User: The target is copper resistance protein C from Idiomarinaceae, possibly a single domain of it, and the binder is a nanobody.

Target sequence: MKNLLKVALGAAMLLSISAHAHDELISSTPGDGTLLTASPSQIKLTFSGEVRLISVELLSDSGDTQALDFTMSRTAQAVKEIPVADDLSAGTYTVEWRAMSSDSHRMSGAFSFEVK

Starting nanobody: QVQLQESGGGTVQPGGSLKLSCSAAPEDIDDLFAMGWFRQAPGQEREFVAGIYLLSGLAYYADSVKGRFTISRDNAMNAVYLQMNSVKAEDTAVYYCAARDFGSTKPSQEDFKYWGQGTQVTVSS

Backbone model:
């Protein structure tokens, strides 16, 4: 006779990991630390839940702000797409974002990418 | 609203080093978009020296100080610093700390809403 069941106690703890998820940035396009061969047409932010994006900044490594077509929405959303107004020259860029979760907690973060 | 206080000014010989500090209160610097240093020599207009974006830590500099000055942040002390190395006579000025709480398309003196009182740096032999 073969016991097909694994020890379930450890698996039950792992299955509850999703209960620790918070509204947070789970992915971006461009991705953090990526190298692009062409200027991106937009910044895409994907959050684990619906958020209200308060601000987003696109910064060159010289500290200059690059133009984004961003308008703060009154509607909370999990996915935000922000067009890049002008082509980016070769270099390293930093995105800074600030948001408000649906329960009114402030959230923020930053990531970087490179354009070849 | 935030109040800024500079410290660390003084007299330094050419080629020497000096570290300026700017403390912020009561607002956490994490709630600001950027902080920076400006300077004004007698009879001159105030000019940008260095800036830092507080969320990312991205630092940027005026050409005249690039490679000699380093701006940094200290969230635990709620402060930013300007490490001045290889100082020159031309660095003699009153140094002002400044901050802004919103982003703009271009960092400039007009975008900085909060200012310290200034600290004197004198480079003399």
């Amino acid at each position: 006779m073969k016991n097909l069941l694994k020890v379930a106690l450890g698996a039950a703890m792992l299955l509850s990991i999703s209960a620790h998820a918070h509204d947070e940035l789970i992915s971006s396009t461009p991705g953090d630390g990526t190298l692009l061969t062409a200027s991106p047409s937009q910044i895409k932010l994907t959050f684990s839940g619906e958020v209200r994006l308060i601000s987003v900044e696109l910064l060159s490594d010289s500290g200059d702000t690059q133009a984004l077509d961003f308008t703060m929405s009154r509607t909370a959303q999990a996915v935000k797409e922000i067009p890049v107004a002008d082509d980016l020259s070769a270099g390293t860029y930093t995105v800074e974002w600030r948001a408000m979760s649906s329960d009114s907690h402030r959230m923020s973060g930053a990531f970087s990418f490179e354009v070849k | 609203q935030v109040q800024l206080q500079e410290s660390g000014g003084g007299t330094v010989q050419p080629g020497g080093s000096l570290k300026l500090s700017c403390s912020a209160a009561p607002e956490d610097i994490d709630d600001l978009f950027a902080m920076g240093w400006f300077r004004q020599a007698p009879g001159q207009e105030r000019e940008f020296v260095a800036g830092i974006y507080l969320l990312s830590g991205l630092a940027y500099y005026a050409d005249s100080v690039k490679g000699r000055f380093t701006i940094s942040r200290d969230n635990a002390m709620n402060a930013v610093y300007l490490q001045m190395n290889s100082v020159k006579a031309e660095d003699t000025a009153v140094y002002y700390c400044a901050a802004r709480d919103f982003g703009s398309t271009k960092p400039s003196q007009e975008d900085f809403k909060y200012w310290g009182q200034g600290t004197q740096v004198t480079v003399s032999s």

What does the site look like?

Model: It spans strands carrying the target's Glu57, Leu59, Glu96 and Arg98, and a loop stretch from Asp61 to Phe70. Numbering is sequential along each chain, with no antibody scheme. All structures and binding effects here are computed, not measured, and may be mistaken.

User: The starting nanobody is the template, our best design so far. What do Tyr53Asn and Tyr60His in its CDR2 do?

Model: The pair is predicted to impair binding greatly. In the template, Tyr53 lies against the target's Leu59 and Gly63 and hydrogen bonds to the Gly63 backbone, while Tyr60 covers the target's Ser62 and Gly63. The mutant has no reliable placement. Smaller, more polar side chains probably cover this loop poorly, though either change could be responsible.

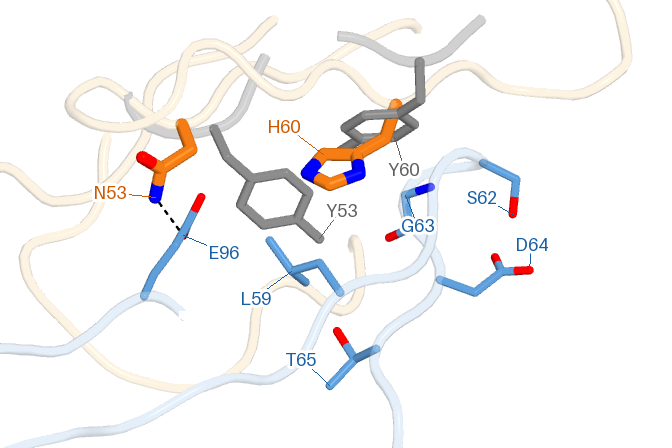
Tyr53Asn and Tyr60His near the target's Leu59, Ser62 and Gly63, with old side chains gray, new ones orange and target residues blue. Only one of the repeated predictions is pictured each time, with dashes for its possible hydrogen bonds; the discussion ignores those that don't recur across predictions.

User: What about Gln109Arg in CDR3?

Model: The modelled interface improves greatly, and this mutant becomes the template. The glutamine makes no consistent contact, whereas arginine hydrogen bonds to the backbone of the target's Ser62 and rests on Gly63 and Asp64. Its length and hydrogen-bond donors likely suit a loop with exposed backbone.

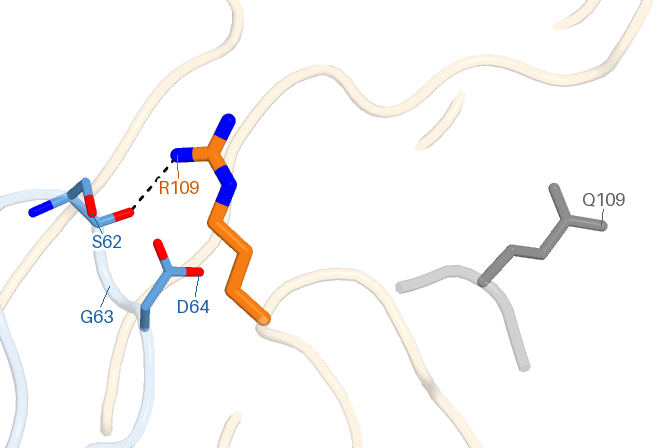
Gln109Arg beside the target's Ser62, Gly63 and Asp64, with the old binder overlaid on the new pose.

User: How do Tyr53Asn, Ser56Thr, Tyr60Ile and Pro107Phe fare together?

Model: They underperform badly in silico. Both CDR2 tyrosines go, along with Ser56, which hydrogen bonds to the target's Glu96 through its side chain and backbone. Pro107 in CDR3 only grazes the target's Thr65. No dependable pose emerges, and I suspect the CDR2 changes because they replace more substantial contacts.

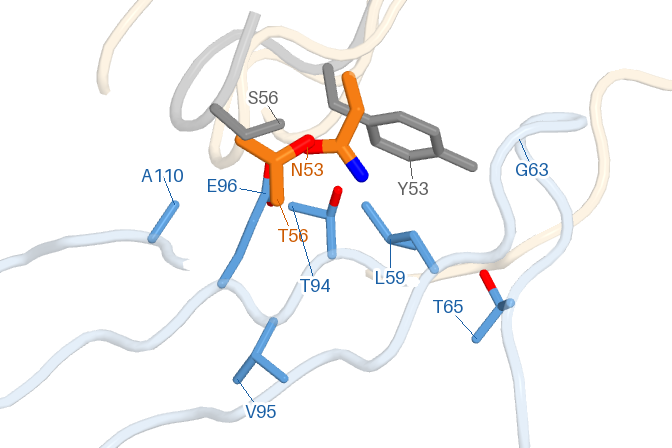
Tyr53Asn and Ser56Thr overlaid on the earlier pose, near the target's Leu59, Gly63 and Glu96.

User: And Phe33Gly in CDR1, with Tyr60Ile, Phe102Val and Arg109Tyr?

Model: The modelled interface deteriorates sharply. Gly33 loses the phenylalanine's packing on the target's Glu57, and Ile60 keeps the target's Gly63 but loses Ser62. Val102, in CDR3, still touches the target's Arg98. Tyr109 gives up the arginine's hydrogen bond and merely brushes the target's Asp64. A new salt bridge from the binder's Arg100 to Glu57 does not compensate, so a weaker hold on the loop is a plausible cause.

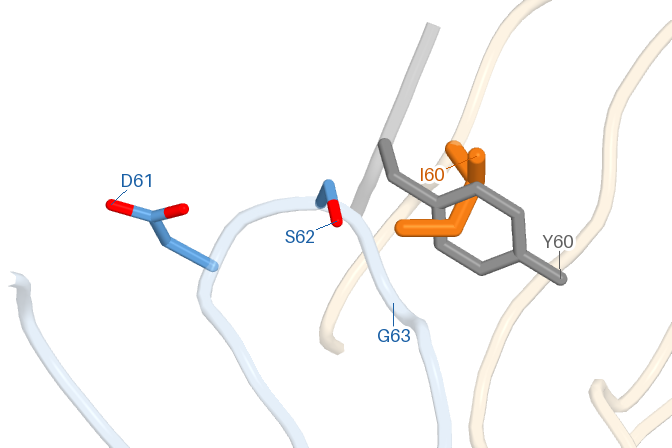
Tyr60Ile beside the target's Asp61, Ser62 and Gly63.

User: What happens with Phe33Lys, Tyr53Ile, Tyr60Leu and Lys106Tyr?

Model: This set is predicted to impair binding severely, and it yields no trustworthy pose. It removes the rings resting on the target's Glu57, Leu59, Ser62 and Gly63, plus the salt bridge that CDR3's Lys106 makes with Glu57 in this template. Isoleucine and leucine are hydrophobic but lack tyrosine's flat face and hydroxyl, which may matter here.

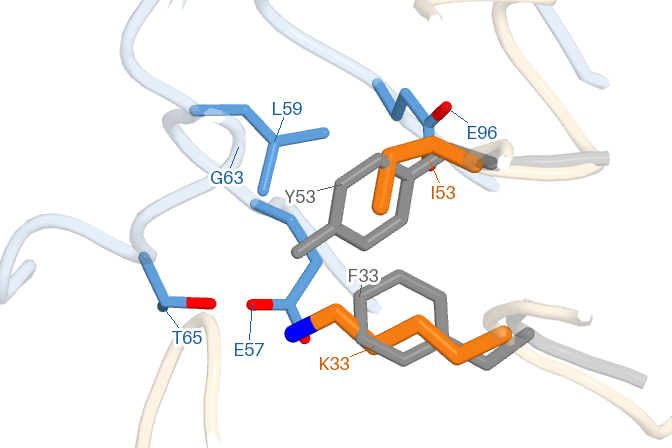
Tyr53Ile and Phe33Lys overlaid on the earlier pose, near the target's Glu57, Leu59 and Gly63.

User: Suppose CDR2 takes Leu55Asn, Ser56Asn, Leu58Phe and Tyr60Pro.

Model: In silico, that mutant underperforms by a wide margin. The template's Leu55 nestles against the target's Glu96, Arg98, Ser108 and Gly109, and its Leu58 meets the target's Leu59. Both contacts are altered along with those of Ser56 and Tyr60, and proline may also distort the backbone. Without a credible pose, these effects cannot be separated.

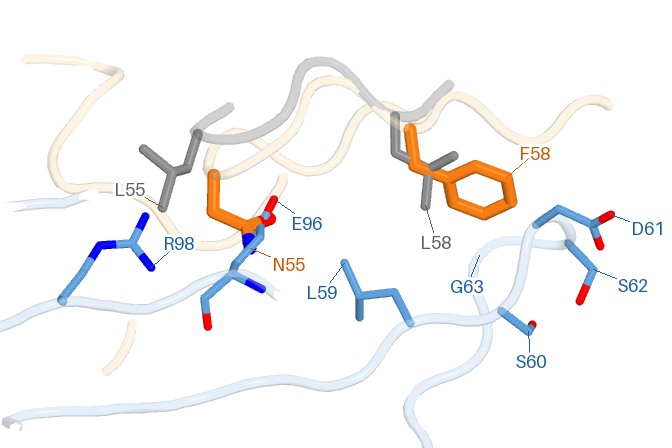
Leu55Asn and Leu58Phe overlaid on the earlier pose, near the target's Leu59, Glu96 and Arg98.

User: What do Leu55Ile, Phe102Arg, Ser104Asn and Pro107Ile give?

Model: They are predicted to improve binding and are carried forward as the template. Ile55 keeps the leucine's partners. Arg102 retains the phenylalanine's contact with the target's Arg98 and adds a salt bridge to Glu57, at the price of bringing like charges close. Where Ser104 has no steady partner, Asn104 pairs backbone to backbone with the target's Leu68 and hydrogen bonds to the Phe70 backbone.

Ile107 pairs with the backbone of the target's Thr65, plausibly because it has the amide hydrogen that proline lacks. The binder's Phe33 also gains packing on Thr65, and its Arg109 a backbone hydrogen bond to the target's Asp64. CDR3 appears better attached, but no single change can take the credit.

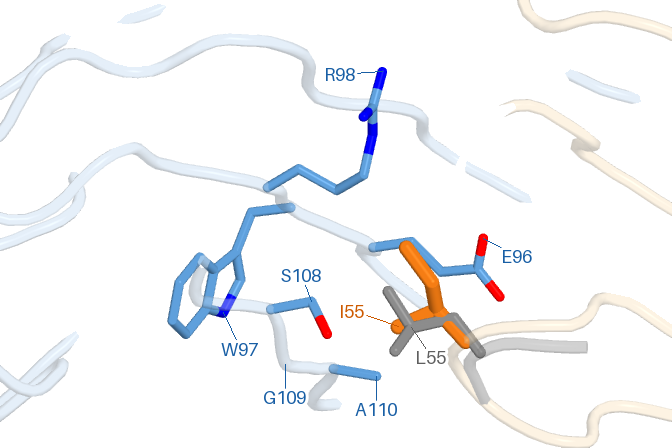
Leu55Ile among the target's Glu96, Arg98, Ser108 and Gly109.

User: How about Lys106Arg alone?

Model: Predicted binding is essentially unchanged, so the template keeps lysine. Lys106 now only skims the target's Thr65 and Ala67, while arginine lies against Thr65 and hydrogen bonds to its backbone. However, the binder's Phe33 loses Thr65 and its Arg109 loses the target's Asp64. The gains and losses seem to cancel.

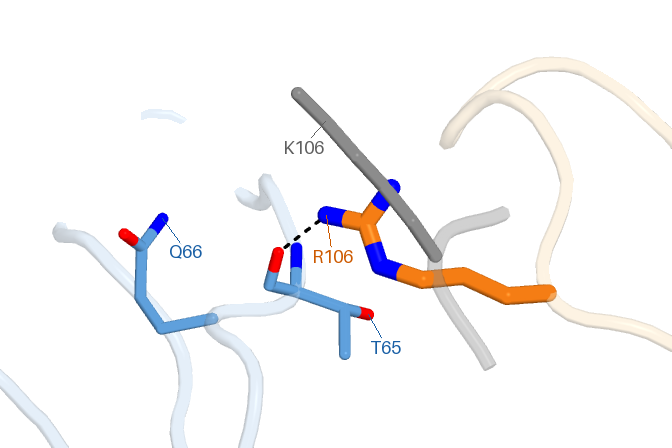
Lys106Arg beside the target's Thr65 and Gln66, with the old binder overlaid on the new pose.

User: What is the effect of Asp30Ser in CDR1 with Ser56Thr?

Model: The modelled interface deteriorates drastically, leaving no well-defined pose. The binder's Asp30 has no regular contact in this template, so suspicion falls on Ser56 and its hydrogen bonds to the target's Glu96. Threonine keeps the hydroxyl, but its extra methyl may not fit. That remains an inference, since the changes come together.

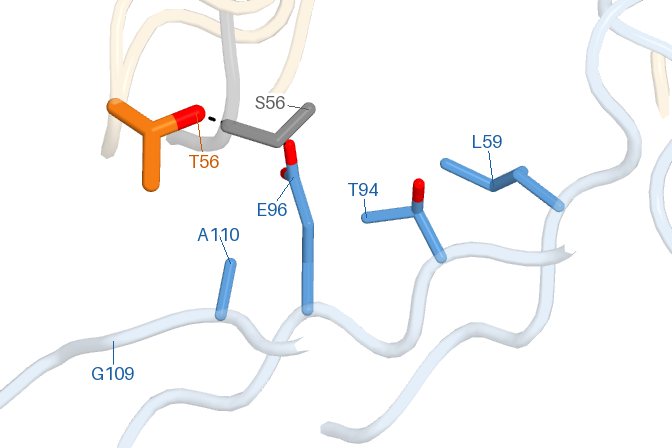
Ser56Thr near the target's Leu59, Thr94 and Glu96.

User: And Asp30Glu, Phe33Tyr, Ile55Asn and Arg100Asn?

Model: This mutant heavily underperforms the template in silico and has no convincing placement. The binder's Asp30 and Arg100 make little contact beforehand, but its Phe33 sits on the target's Glu57, Leu59 and Thr65, where an added hydroxyl may crowd. Asn55 puts a polar amide where isoleucine packs against the target's Glu96 and Arg98. Either could contribute.

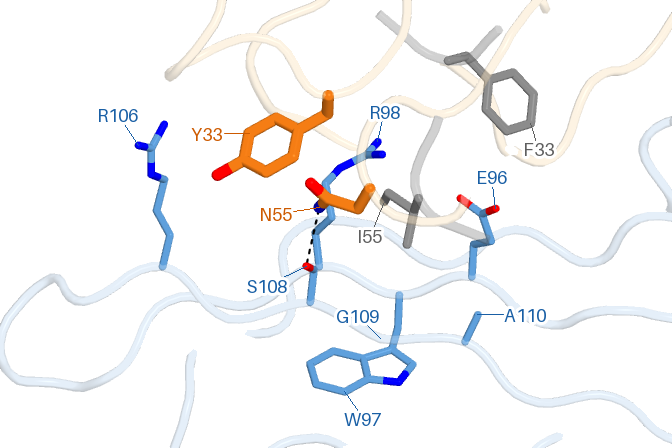
Ile55Asn and Phe33Tyr, with the target's Glu96, Arg98, Ser108 and Gly109.

User: What comes of Asp31Gly in CDR1 with Ile55Asp?

Model: A large impairment of binding is predicted, with no reliable pose. The binder's Asp31 forms a salt bridge with the target's Arg106 in the starting design but hardly touches it in this template. Ile55Asp is the likelier cause, as it replaces hydrophobic packing with a negative charge beside the target's Glu96.

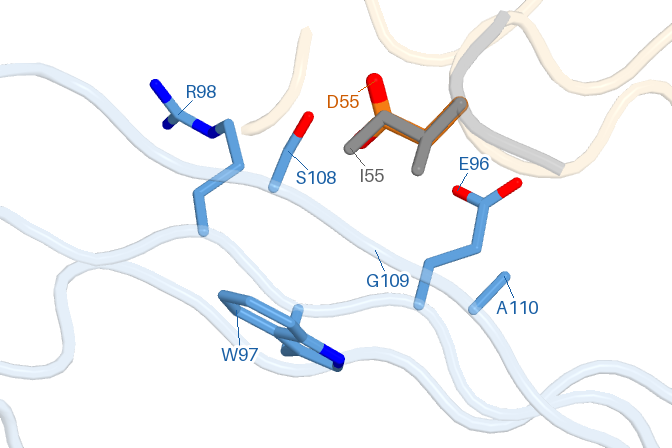
Ile55Asp overlaid on the earlier pose, near the target's Glu96, Arg98 and Ser108.

User: How do Asp28Gly, Ile55Gly, Ser56Thr and Tyr60Arg compare?

Model: The modelled interface deteriorates greatly, and the placement is uncertain. Asp28 in CDR1 has no lasting contact to lose. Gly55, though, has no side chain to lay on the target's strands, Thr56 alters a partner of the target's Glu96, and Arg60 replaces the ring over Ser62 and Gly63. CDR2 probably accounts for the loss.

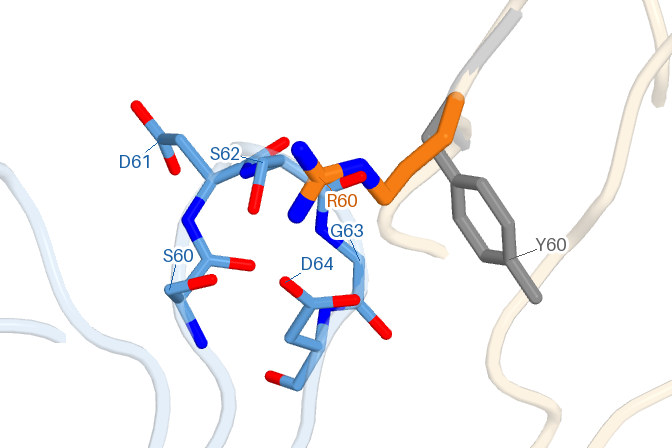
Tyr60Arg overlaid on the earlier pose, beside the target's loop around Ser62 and Gly63.

User: What about Phe33Ser with Gly103Ser in CDR3?

Model: The pair outperforms the template in silico and replaces it. Ser33 trades the ring's packing for a hydrogen bond to the target's Glu57, and Ser103 bonds to Glu57 through its backbone, where glycine barely makes contact. The binder's Tyr53 gains packing on the target's Thr65 and Glu96, and the backbone of its Asp30 bonds to the target's Arg98. Hydrogen-bond donors suit a carboxylate, and removing the ring may let neighbours settle closer, though the two changes share the result.

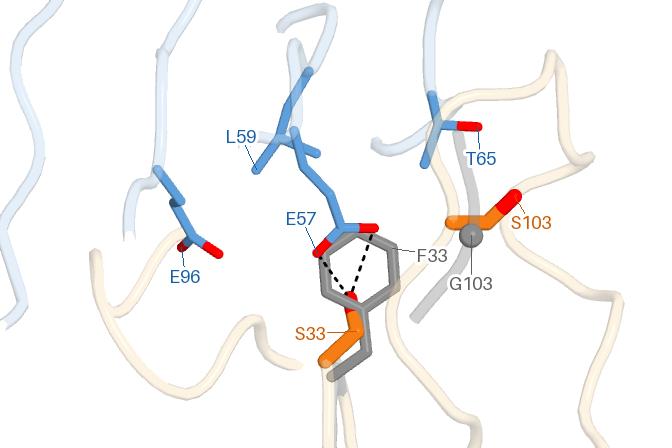
Phe33Ser and Gly103Ser near the target's Glu57, Leu59, Thr65 and Glu96.

User: What do Ser33Asn and Asn104Ile do?

Model: They are predicted to impair binding, so the template stays. Asn33 preserves the hydrogen bond to the target's Glu57. Ile104 loses the bonds to the target's Leu68 and Phe70 and only grazes Glu57, while the binder's Tyr53 loses the target's Thr65. Isoleucine's side chain cannot hydrogen bond, which points toward position 104, although the larger Asn33 may contribute.

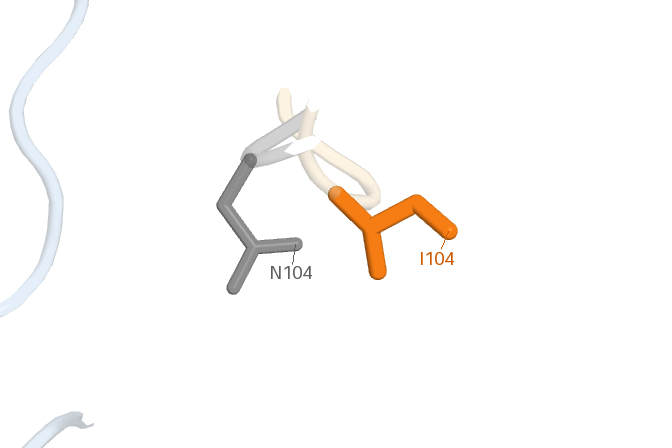
Asn104Ile, with the old binder overlaid on the new pose and no target residue close enough to draw.

User: And Asp30Tyr, Ile55Phe, Gly57Asn and Arg100Ser?

Model: The mutant underperforms markedly in silico, with no dependable pose. Phenylalanine may be too bulky for Ile55's place against the target's Glu96 and Arg98, and replacing the binder's Gly57, which brushes Glu96, may strain CDR2. Asp30's backbone bond to Arg98 could also be disturbed, while the binder's Arg100 has little contact to lose.

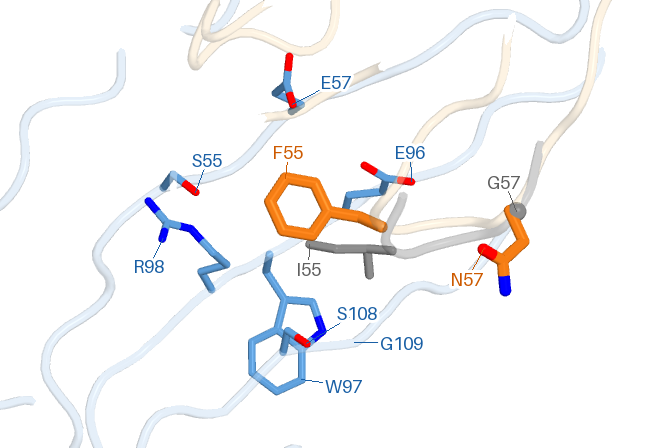
Ile55Phe and Gly57Asn overlaid on the earlier pose, near the target's Glu96, Arg98 and Ser108.

User: Which design is best overall?

Model: The template carrying Phe33Ser, Leu55Ile, Phe102Arg, Gly103Ser, Ser104Asn, Pro107Ile and Gln109Arg. It is predicted to bind far better than the start, with a confidently modelled interface.

Final nanobody: QVQLQESGGGTVQPGGSLKLSCSAAPEDIDDLSAMGWFRQAPGQEREFVAGIYLISGLAYYADSVKGRFTISRDNAMNAVYLQMNSVKAEDTAVYYCAARDRSNTKISREDFKYWGQGTQVTVSS

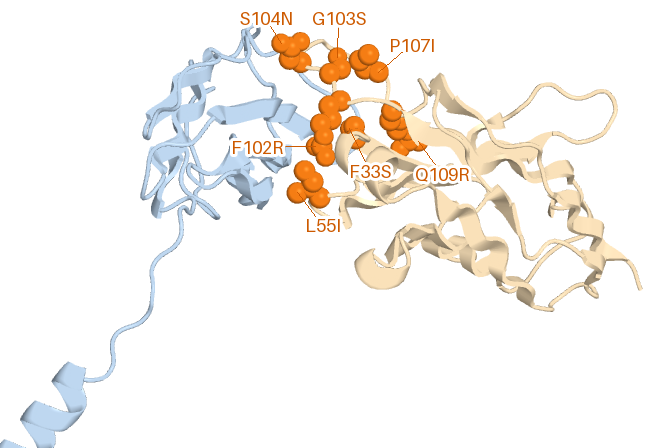
The whole final complex, with the target pale blue, the binder pale orange and side chains that differ from the start as orange spheres.

User: So what does this target want from a binder?

Model: In CDR2, the predictions favor tyrosines at 53 and 60 over the target's loop around Gly63, leucine at 58 against its Leu59, isoleucine or leucine at 55 on the strands, and serine at 56 bonding to its Glu96. They also favor serines at binder positions 33 and 103 around the target's Glu57, with Arg102 packed nearby.

Along the target's loop, they favor hydrogen bonds to the backbone, from the binder's Asn104 to Leu68 and Phe70, Ile107 to Thr65, and Arg109 to Ser62. Arg109 is the best-supported gain, since it appears as a lone change, and binder position 106 accepts lysine or arginine.

They disfavor replacing the CDR2 tyrosines or Ser56, putting polar, tiny or aromatic residues at 55, and losing the hydrogen bonds at 104 or 109. These cautions come from combined changes, so each is less certain individually.